Engineer: The target is the phage head-tail adapter protein from Dielma fastidiosa, or possibly one domain of it. Its site combines a short helix with strands and loops, and the binder is an antibody Fv.

Target sequence: METTIQLFNEVSLSYDADGNANIADSRTVFAEVCSIGSNEFYKAAVNGLKASKMFRVFFADYHNENMVLFNHEVQAVYRTYYDEKSDKYELYCNEV

Starting Fv: VH: EVKLQESGPSLVKPSQTLSLTCSVTGDSITNGNWSWIRQFPGNRLEYMGFVNIDGNTFYNPSLKSRISITRDTSKNQYYLDLNSVTTEDTAVYYCANIPLPYWGQGTTVTVSS VL: DIELTQSPATLSVTPGNSVSISCRASQSVSQTFGRDLLFWYQQKSHESPRLLIKYANILESGIPSRFSGSGSGTDFTLSINSVETEDLAVYFCQQILKRPYTFGGGTKLEIK

Predicted starting complex, target first:
Amino acid sequence: METTIQLFNEVSLSYDADGNANIADSRTVFAEVCSIGSNEFYKAAVNGLKASKMFRVFFADYHNENMVLFNHEVQAVYRTYYDEKSDKYELYCNEV
Amino acid sequence: EVKLQESGPSLVKPSQTLSLTCSVTGDSITNGNWSWIRQFPGNRLEYMGFVNIDGNTFYNPSLKSRISITRDTSKNQYYLDLNSVTTEDTAVYYCANIPLPYWGQGTTVTVSS
Amino acid sequence: DIELTQSPATLSVTPGNSVSISCRASQSVSQTFGRDLLFWYQQKSHESPRLLIKYANILESGIPSRFSGSGSGTDFTLSINSVETEDLAVYFCQQILKRPYTFGGGTKLEIK
């Protein structure tokens, strides 16, 4: 699924008194949204993480951010993989 | 603001190795994909290669046996080594974070005996 | 390799008039999303290139709005409306869809 996501670093994230997320600095980029395969889900679970989505982002749009905003949900990047054939980074995320 | 600056010799003799340094300030080199690009007399631009966020490299096949790109994350620098140069390697050499707007000023390298 | 052919090689223009510069790719530079990985640069004498247009049609922050990009697939155009004397430069296109990444041969814009 093709979409846009916001990339940001954890230091840009804050919460107001009502618990609403506030992101001071982010970048909106194109991404392909992919499901997490069973093998990846198992690997993340061994490390105590509940894998949610994988985002494929063109390499020039990725600046090593560790957080994603997608569908109003903040997600954390727990690992990346560079797909050299397509020049895209795969960002593996868990819900925060 | 990210800034890139090339340094190295301006004159290299044929058959020697051309070695250049790119110093990066304003961000960690672990946060980007860092390139070398050269511009020949007559304005033709050639993309030489990059080192990515993970430290992996790509080299233009036209240069693959002669080129090496490395980095030192503790110094926030990355490097170009081009072996066995000839006069055809005379060019302006740029470091850059392509396609982003961050280019160095360029350094002119002349290969001559 | 994807070859980029720019035309014309040289343009002369009176300030206030508009110009168009063409970049033709030997094969499509569109990603699977239909997004074109084609970029335009300006290079003034004795300077490094400056990014003008990204993804064929997106103006880079800080670049005057008289610059615009259009086209898709294999045929792309850089347009400069109401050319100014400061626009004297060589203009390059670049693709980064397929390795090795390639540049066009450049178009020199001269001001009459």

Where does the Fv sit?

Analyst: All structures and outcomes here are computed, not measured. Numbering is sequential along each chain; H: and L: mark the binder's heavy and light chains, and unprefixed residues are the target's. On the helix, H:Asn33 and L:Tyr101 meet Phe59, while L:Arg35 and L:Tyr55 engage Asp61. Nearby, L:Leu37 and L:Ile96 rest against Phe58.

Engineer: If H:N52D, H:D54T and L:I96V were made together, would binding suffer?

Analyst: Yes, predicted binding would suffer. In CDR-H2, H:Asn52 and H:Asp54 only graze Tyr82 and Tyr89, while L:Ile96 in CDR-L3 contacts Phe58. The mutant cannot be placed reliably, so no single edit can be blamed. The starting design remains the incumbent.

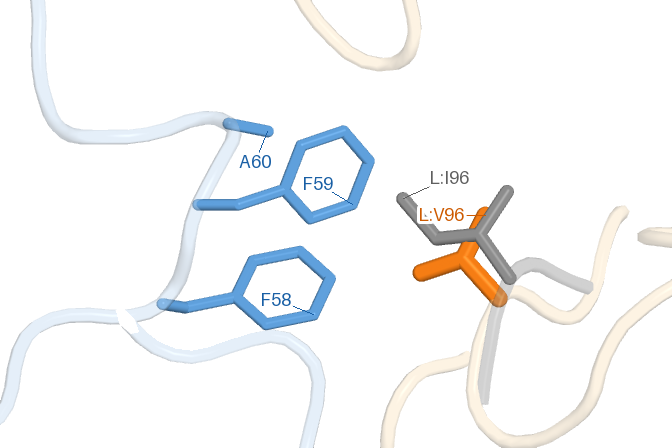
L:I96V beside Phe58, Phe59 and Ala60, with the old side chain gray, the new one orange and target residues blue. Here and below, any dashes link polar atoms that lie close in one sampled model; only those that persist from model to model count as bonds in the text.

Engineer: Is it true that H:D54N alone would leave binding unaffected?

Analyst: No, predicted binding rises sharply. Where the aspartate skimmed the tyrosines, asparagine hydrogen-bonds to Thr80. H:Asn52 now lies against Tyr89, and the H:Ile53 backbone bonds to it. A neutral amide that can donate hydrogen bonds probably suits this aromatic strand surface better than a charge. This becomes the incumbent.

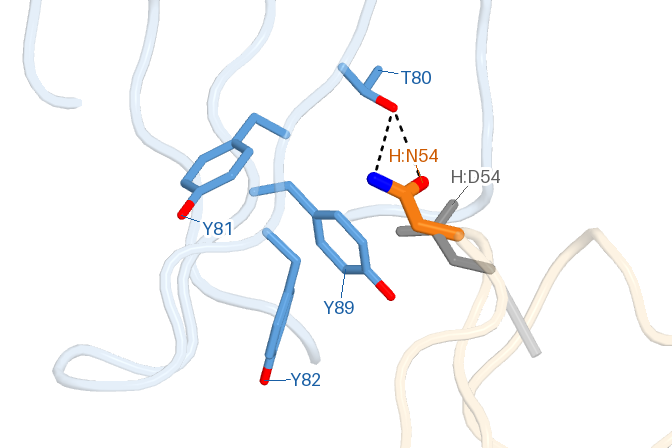
H:D54N with Thr80, Tyr81, Tyr82 and Tyr89.

Engineer: Rate L:R35H as positive, negative or null for affinity.

Analyst: Negative, by prediction. This CDR-L1 arginine forms a salt bridge with Asp61. Histidine, shorter and mostly neutral, lies against Phe30 instead, and the lost charge pair is the likely cost. Contacts from H:Asn52 to Tyr89 and L:Phe33 to Phe30 also disappear. The arginine stays.

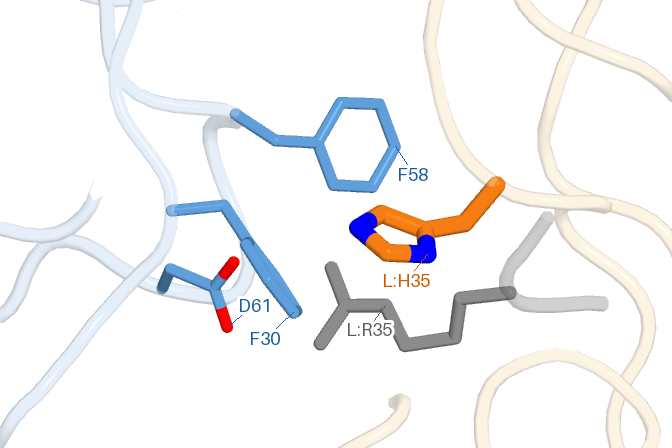
L:R35H with Phe30, Phe58 and Asp61.

Engineer: How does a mutant with H:I98M, L:F33I and L:L37I compare with the incumbent?

Analyst: It is predicted to outperform it. In CDR-H3, H:Ile98 brushed Phe59, and methionine makes no lasting contact. In CDR-L1, L:Ile33 gives up the phenylalanine's contacts with Glu2 and Phe30, while L:Ile37 stays on Phe58. L:Thr32 now reaches Glu2, and L:Tyr55 reaches Phe58. The light chain may settle better, but the credit cannot be divided. All three carry forward.

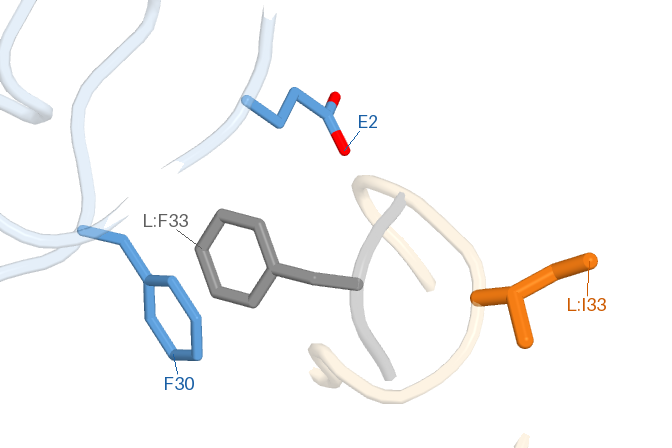
L:F33I with Glu2 and Phe30.

Engineer: On this background, does L:R35H reduce binding?

Analyst: Yes, it reduces predicted binding. Both side chains contact Phe30 here, but only arginine pairs with Asp61, which points more directly to the salt bridge. The incumbent stands.

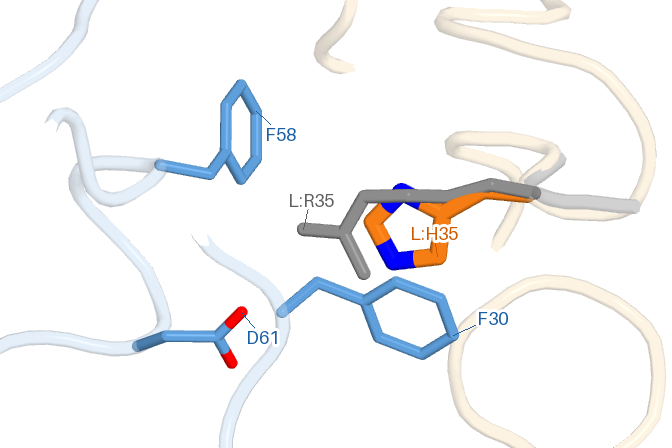
L:R35H on the updated background, with Phe30, Phe58 and Asp61.

Engineer: Report the expected outcome of H:F50Y.

Analyst: Likely severely impaired. H:Phe50 in CDR-H2 rests against Phe59, and with tyrosine no dependable binding geometry emerges. The added hydroxyl may be crowded or buried without a partner, though that is inference. Phenylalanine stays.

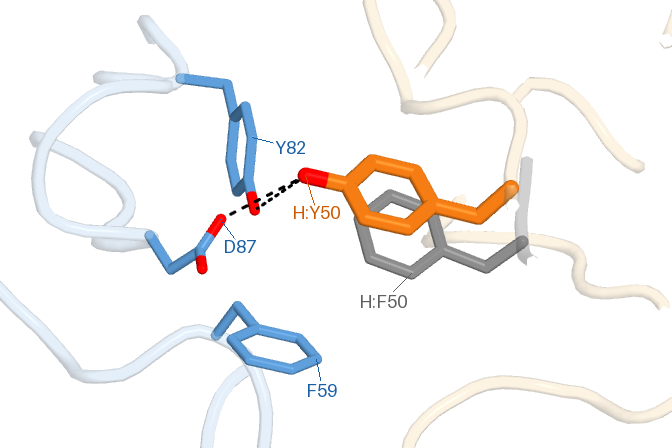
H:F50Y with Phe59, Tyr82 and Asp87.

Engineer: If H:N33S were made, would binding suffer?

Analyst: Yes, in the prediction. This CDR-H1 asparagine contacts Phe59 and hydrogen-bonds to Tyr89. Serine keeps the former but loses the bond, perhaps because it is too short. It is not kept.

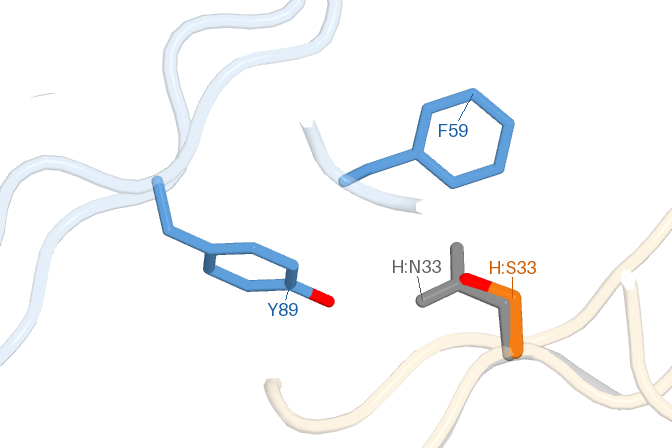
H:N33S with Phe59 and Tyr89.

Engineer: Is it true that H:N33H would leave binding unaffected?

Analyst: No, predicted binding drops. Histidine retains the Phe59 contact and Tyr89 bond, and adds packing against Tyr82 and Tyr89. H:Met98 also reaches Phe59, and L:Arg99 bonds to Tyr82. These contacts don't explain the drop, but they suggest that a bond to Tyr89 is not enough. Asparagine stays.

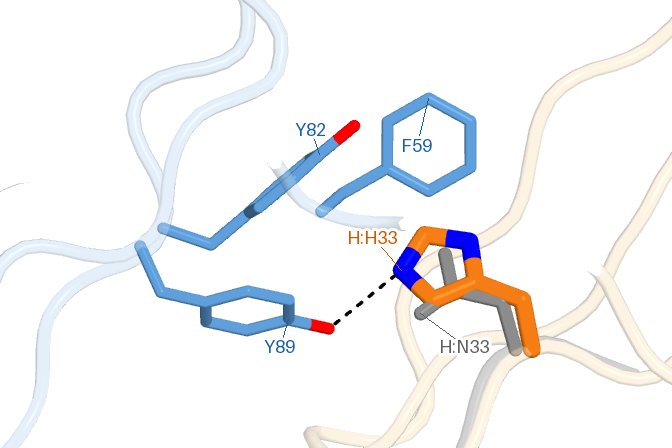
H:N33H with Phe59, Tyr82 and Tyr89.

Engineer: Rate L:Y101L for affinity.

Analyst: Positive, by prediction. The CDR-L3 tyrosine contacted Phe59 and hydrogen-bonded to Asp87, whereas leucine has no persistent partner. L:Thr32 also lets go of Glu2, and L:Tyr55 of Phe58. However, H:Asn52 now meets Tyr82, and H:Phe58 lies against Tyr82 and Glu84. Removing the ring may let CDR-H2 sit closer. This is the new incumbent.

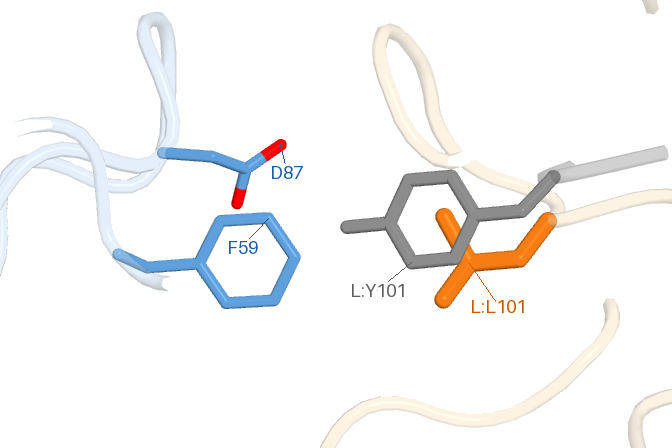
L:Y101L with Phe59 and Asp87.

Engineer: How does the combination of H:F58K, H:M98L and L:I33F compare?

Analyst: It falls far short in the prediction. H:Lys58 keeps the contacts with Tyr82 and Glu84 and adds a salt bridge to the latter. H:Leu98 loses methionine's contact with Phe59. L:Phe33 touches Glu2 and Phe30, as the isoleucine does in this incumbent. The cause isn't isolated, but the new charge pair does not rescue the set, which is dropped.

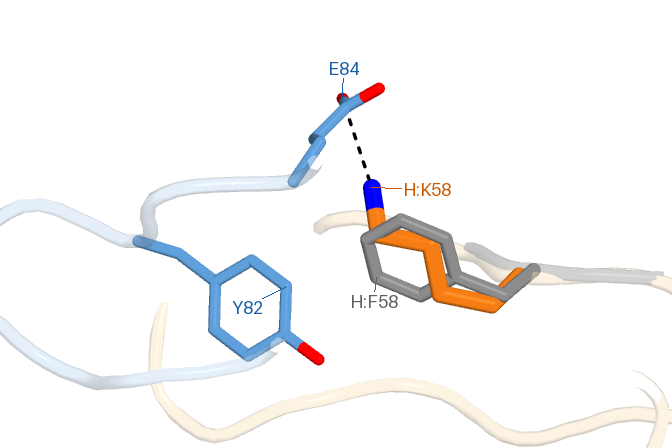
H:F58K with Tyr82 and Glu84.

Engineer: Do H:D27E, H:F50T and L:L97V together reduce binding?

Analyst: Yes, predicted binding falls steeply. H:Asp27 and its replacement have no regular partner, and L:Val97 loses a marginal touch on Phe58. H:Thr50 loses Phe59, while H:Asn52 leaves Tyr82, H:Asn54 leaves Thr80 and L:Ile33 leaves Glu2. Losing the H:Phe50 ring is a plausible but unisolated cause. None is kept.

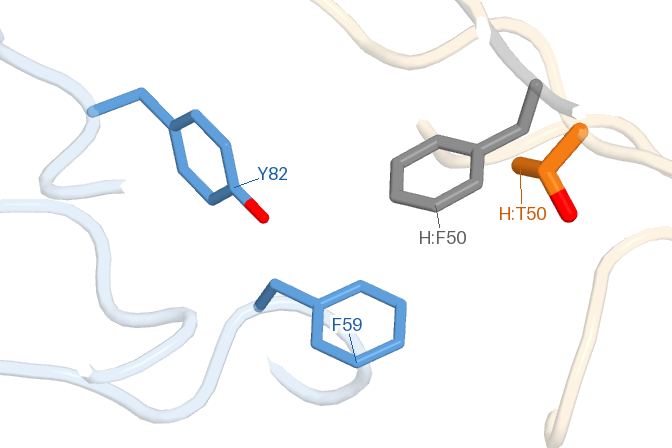
H:F50T with Phe59 and Tyr82.

Engineer: Report the expected outcome of H:G32N, L:Y55H and L:I96V together.

Analyst: Likely greatly impaired. H:Asn32 grazes His63 where glycine had no steady contact. In CDR-L2, L:His55 loses the tyrosine's hydrogen bond to Asp61, and L:Val96 shifts from Phe58 to Phe59. L:Gln31 picks up Phe58, but H:Asn52 loses Tyr82, and L:Ile33 loses Glu2 and Phe30. Any of the edits could contribute, and the incumbent stands.

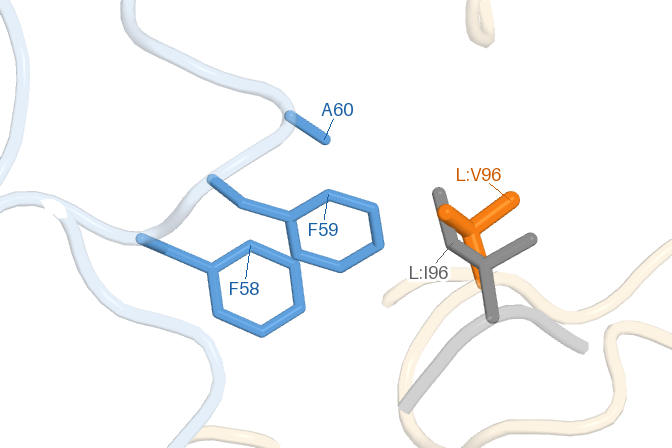
L:I96V on this background, with Phe58, Phe59 and Ala60.

Engineer: If H:F58W were made, would binding suffer?

Analyst: Yes, it is predicted to. Tryptophan loses phenylalanine's hold on Tyr82 and Glu84, and L:Arg99 loses its bond to the Glu84 backbone. The larger ring probably fits poorly beside this loop. Phenylalanine stays.

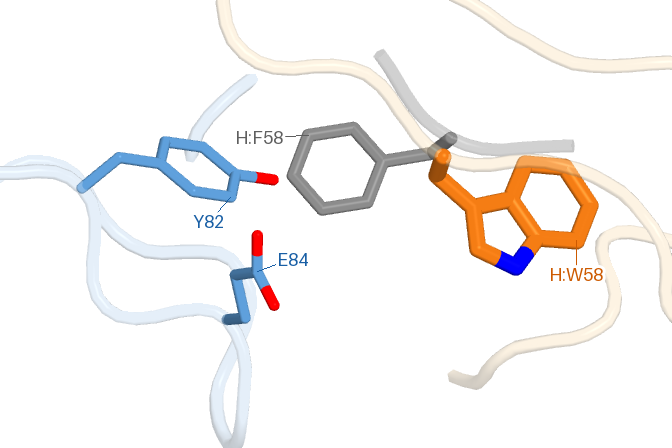
H:F58W with Tyr82 and Glu84.

Engineer: Is it true that H:N33R would leave binding unaffected?

Analyst: No, predicted binding drops sharply. In this incumbent, asparagine rests on Phe59 and bonds to both its backbone and Tyr89. The arginine mutant has no reliable placement; a long, charged side chain may not fit among these aromatics. It is dropped.

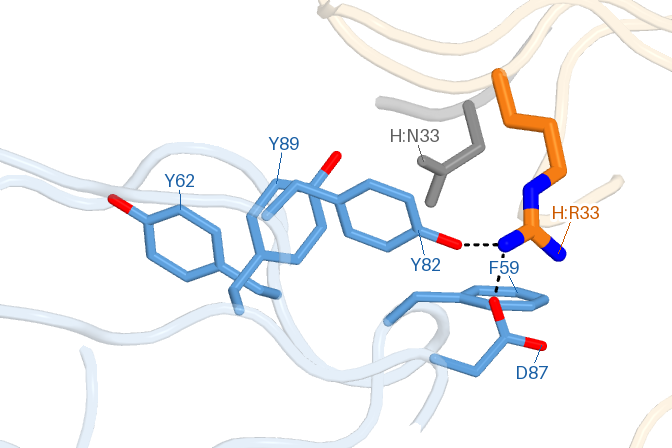
H:N33R with Phe59, Tyr62, Tyr82, Asp87 and Tyr89.

Engineer: Rate H:N33Y, H:F58D and L:Y55M together.

Analyst: Strongly negative, by prediction. They replace residues that engage Phe59 and Tyr89, Tyr82 and Glu84, and Asp61, respectively, and no trustworthy complex emerges. Tyrosine may crowd, aspartate may repel Glu84, and methionine lacks the hydroxyl for Asp61, but their effects cannot be separated. The incumbent stays.

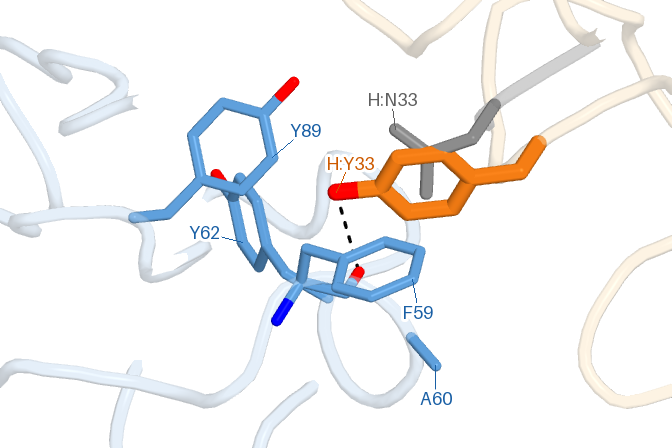
H:N33Y with Phe59, Ala60, Tyr62 and Tyr89.

Engineer: Which design is best overall?

Analyst: The one carrying H:D54N, H:I98M, L:F33I, L:L37I and L:Y101L. It is predicted to bind far better than the start, with a confidently modelled interface.

Final Fv: VH: EVKLQESGPSLVKPSQTLSLTCSVTGDSITNGNWSWIRQFPGNRLEYMGFVNINGNTFYNPSLKSRISITRDTSKNQYYLDLNSVTTEDTAVYYCANMPLPYWGQGTTVTVSS VL: DIELTQSPATLSVTPGNSVSISCRASQSVSQTIGRDILFWYQQKSHESPRLLIKYANILESGIPSRFSGSGSGTDFTLSINSVETEDLAVYFCQQILKRPLTFGGGTKLEIK

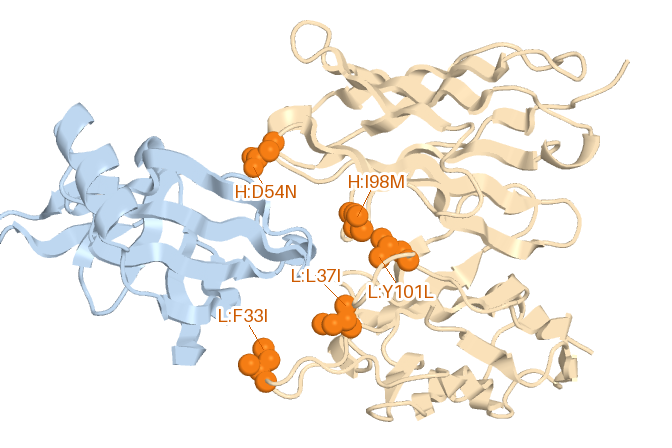
The final complex, with the target pale blue, the binder pale orange and side chains that differ from the start as orange spheres.

Engineer: What does this target want from a binder?

Analyst: The predictions favor nonpolar packing edged with well-placed polar groups. Phe59 is met by H:Phe50, H:Met98 and the compact amide of H:Asn33, and Phe58 by the aliphatic L:Ile37 and L:Ile96. Asp61 takes a positive charge from L:Arg35 and a hydroxyl from L:Tyr55. Along the strand, they favor neutral H:Asn54 at Thr80 and H:Phe58 against Tyr82 and Glu84, with leucine rather than tyrosine at L:101. H:Ile53 against Tyr62 and Tyr89, and L:Arg99 paired with Asp87, also hold the modelled interface, though neither is varied.

They disfavor histidine at L:35, tyrosine at H:50, tryptophan at H:58, and both smaller and larger replacements for H:Asn33. An added contact is not by itself a sign of better predicted binding.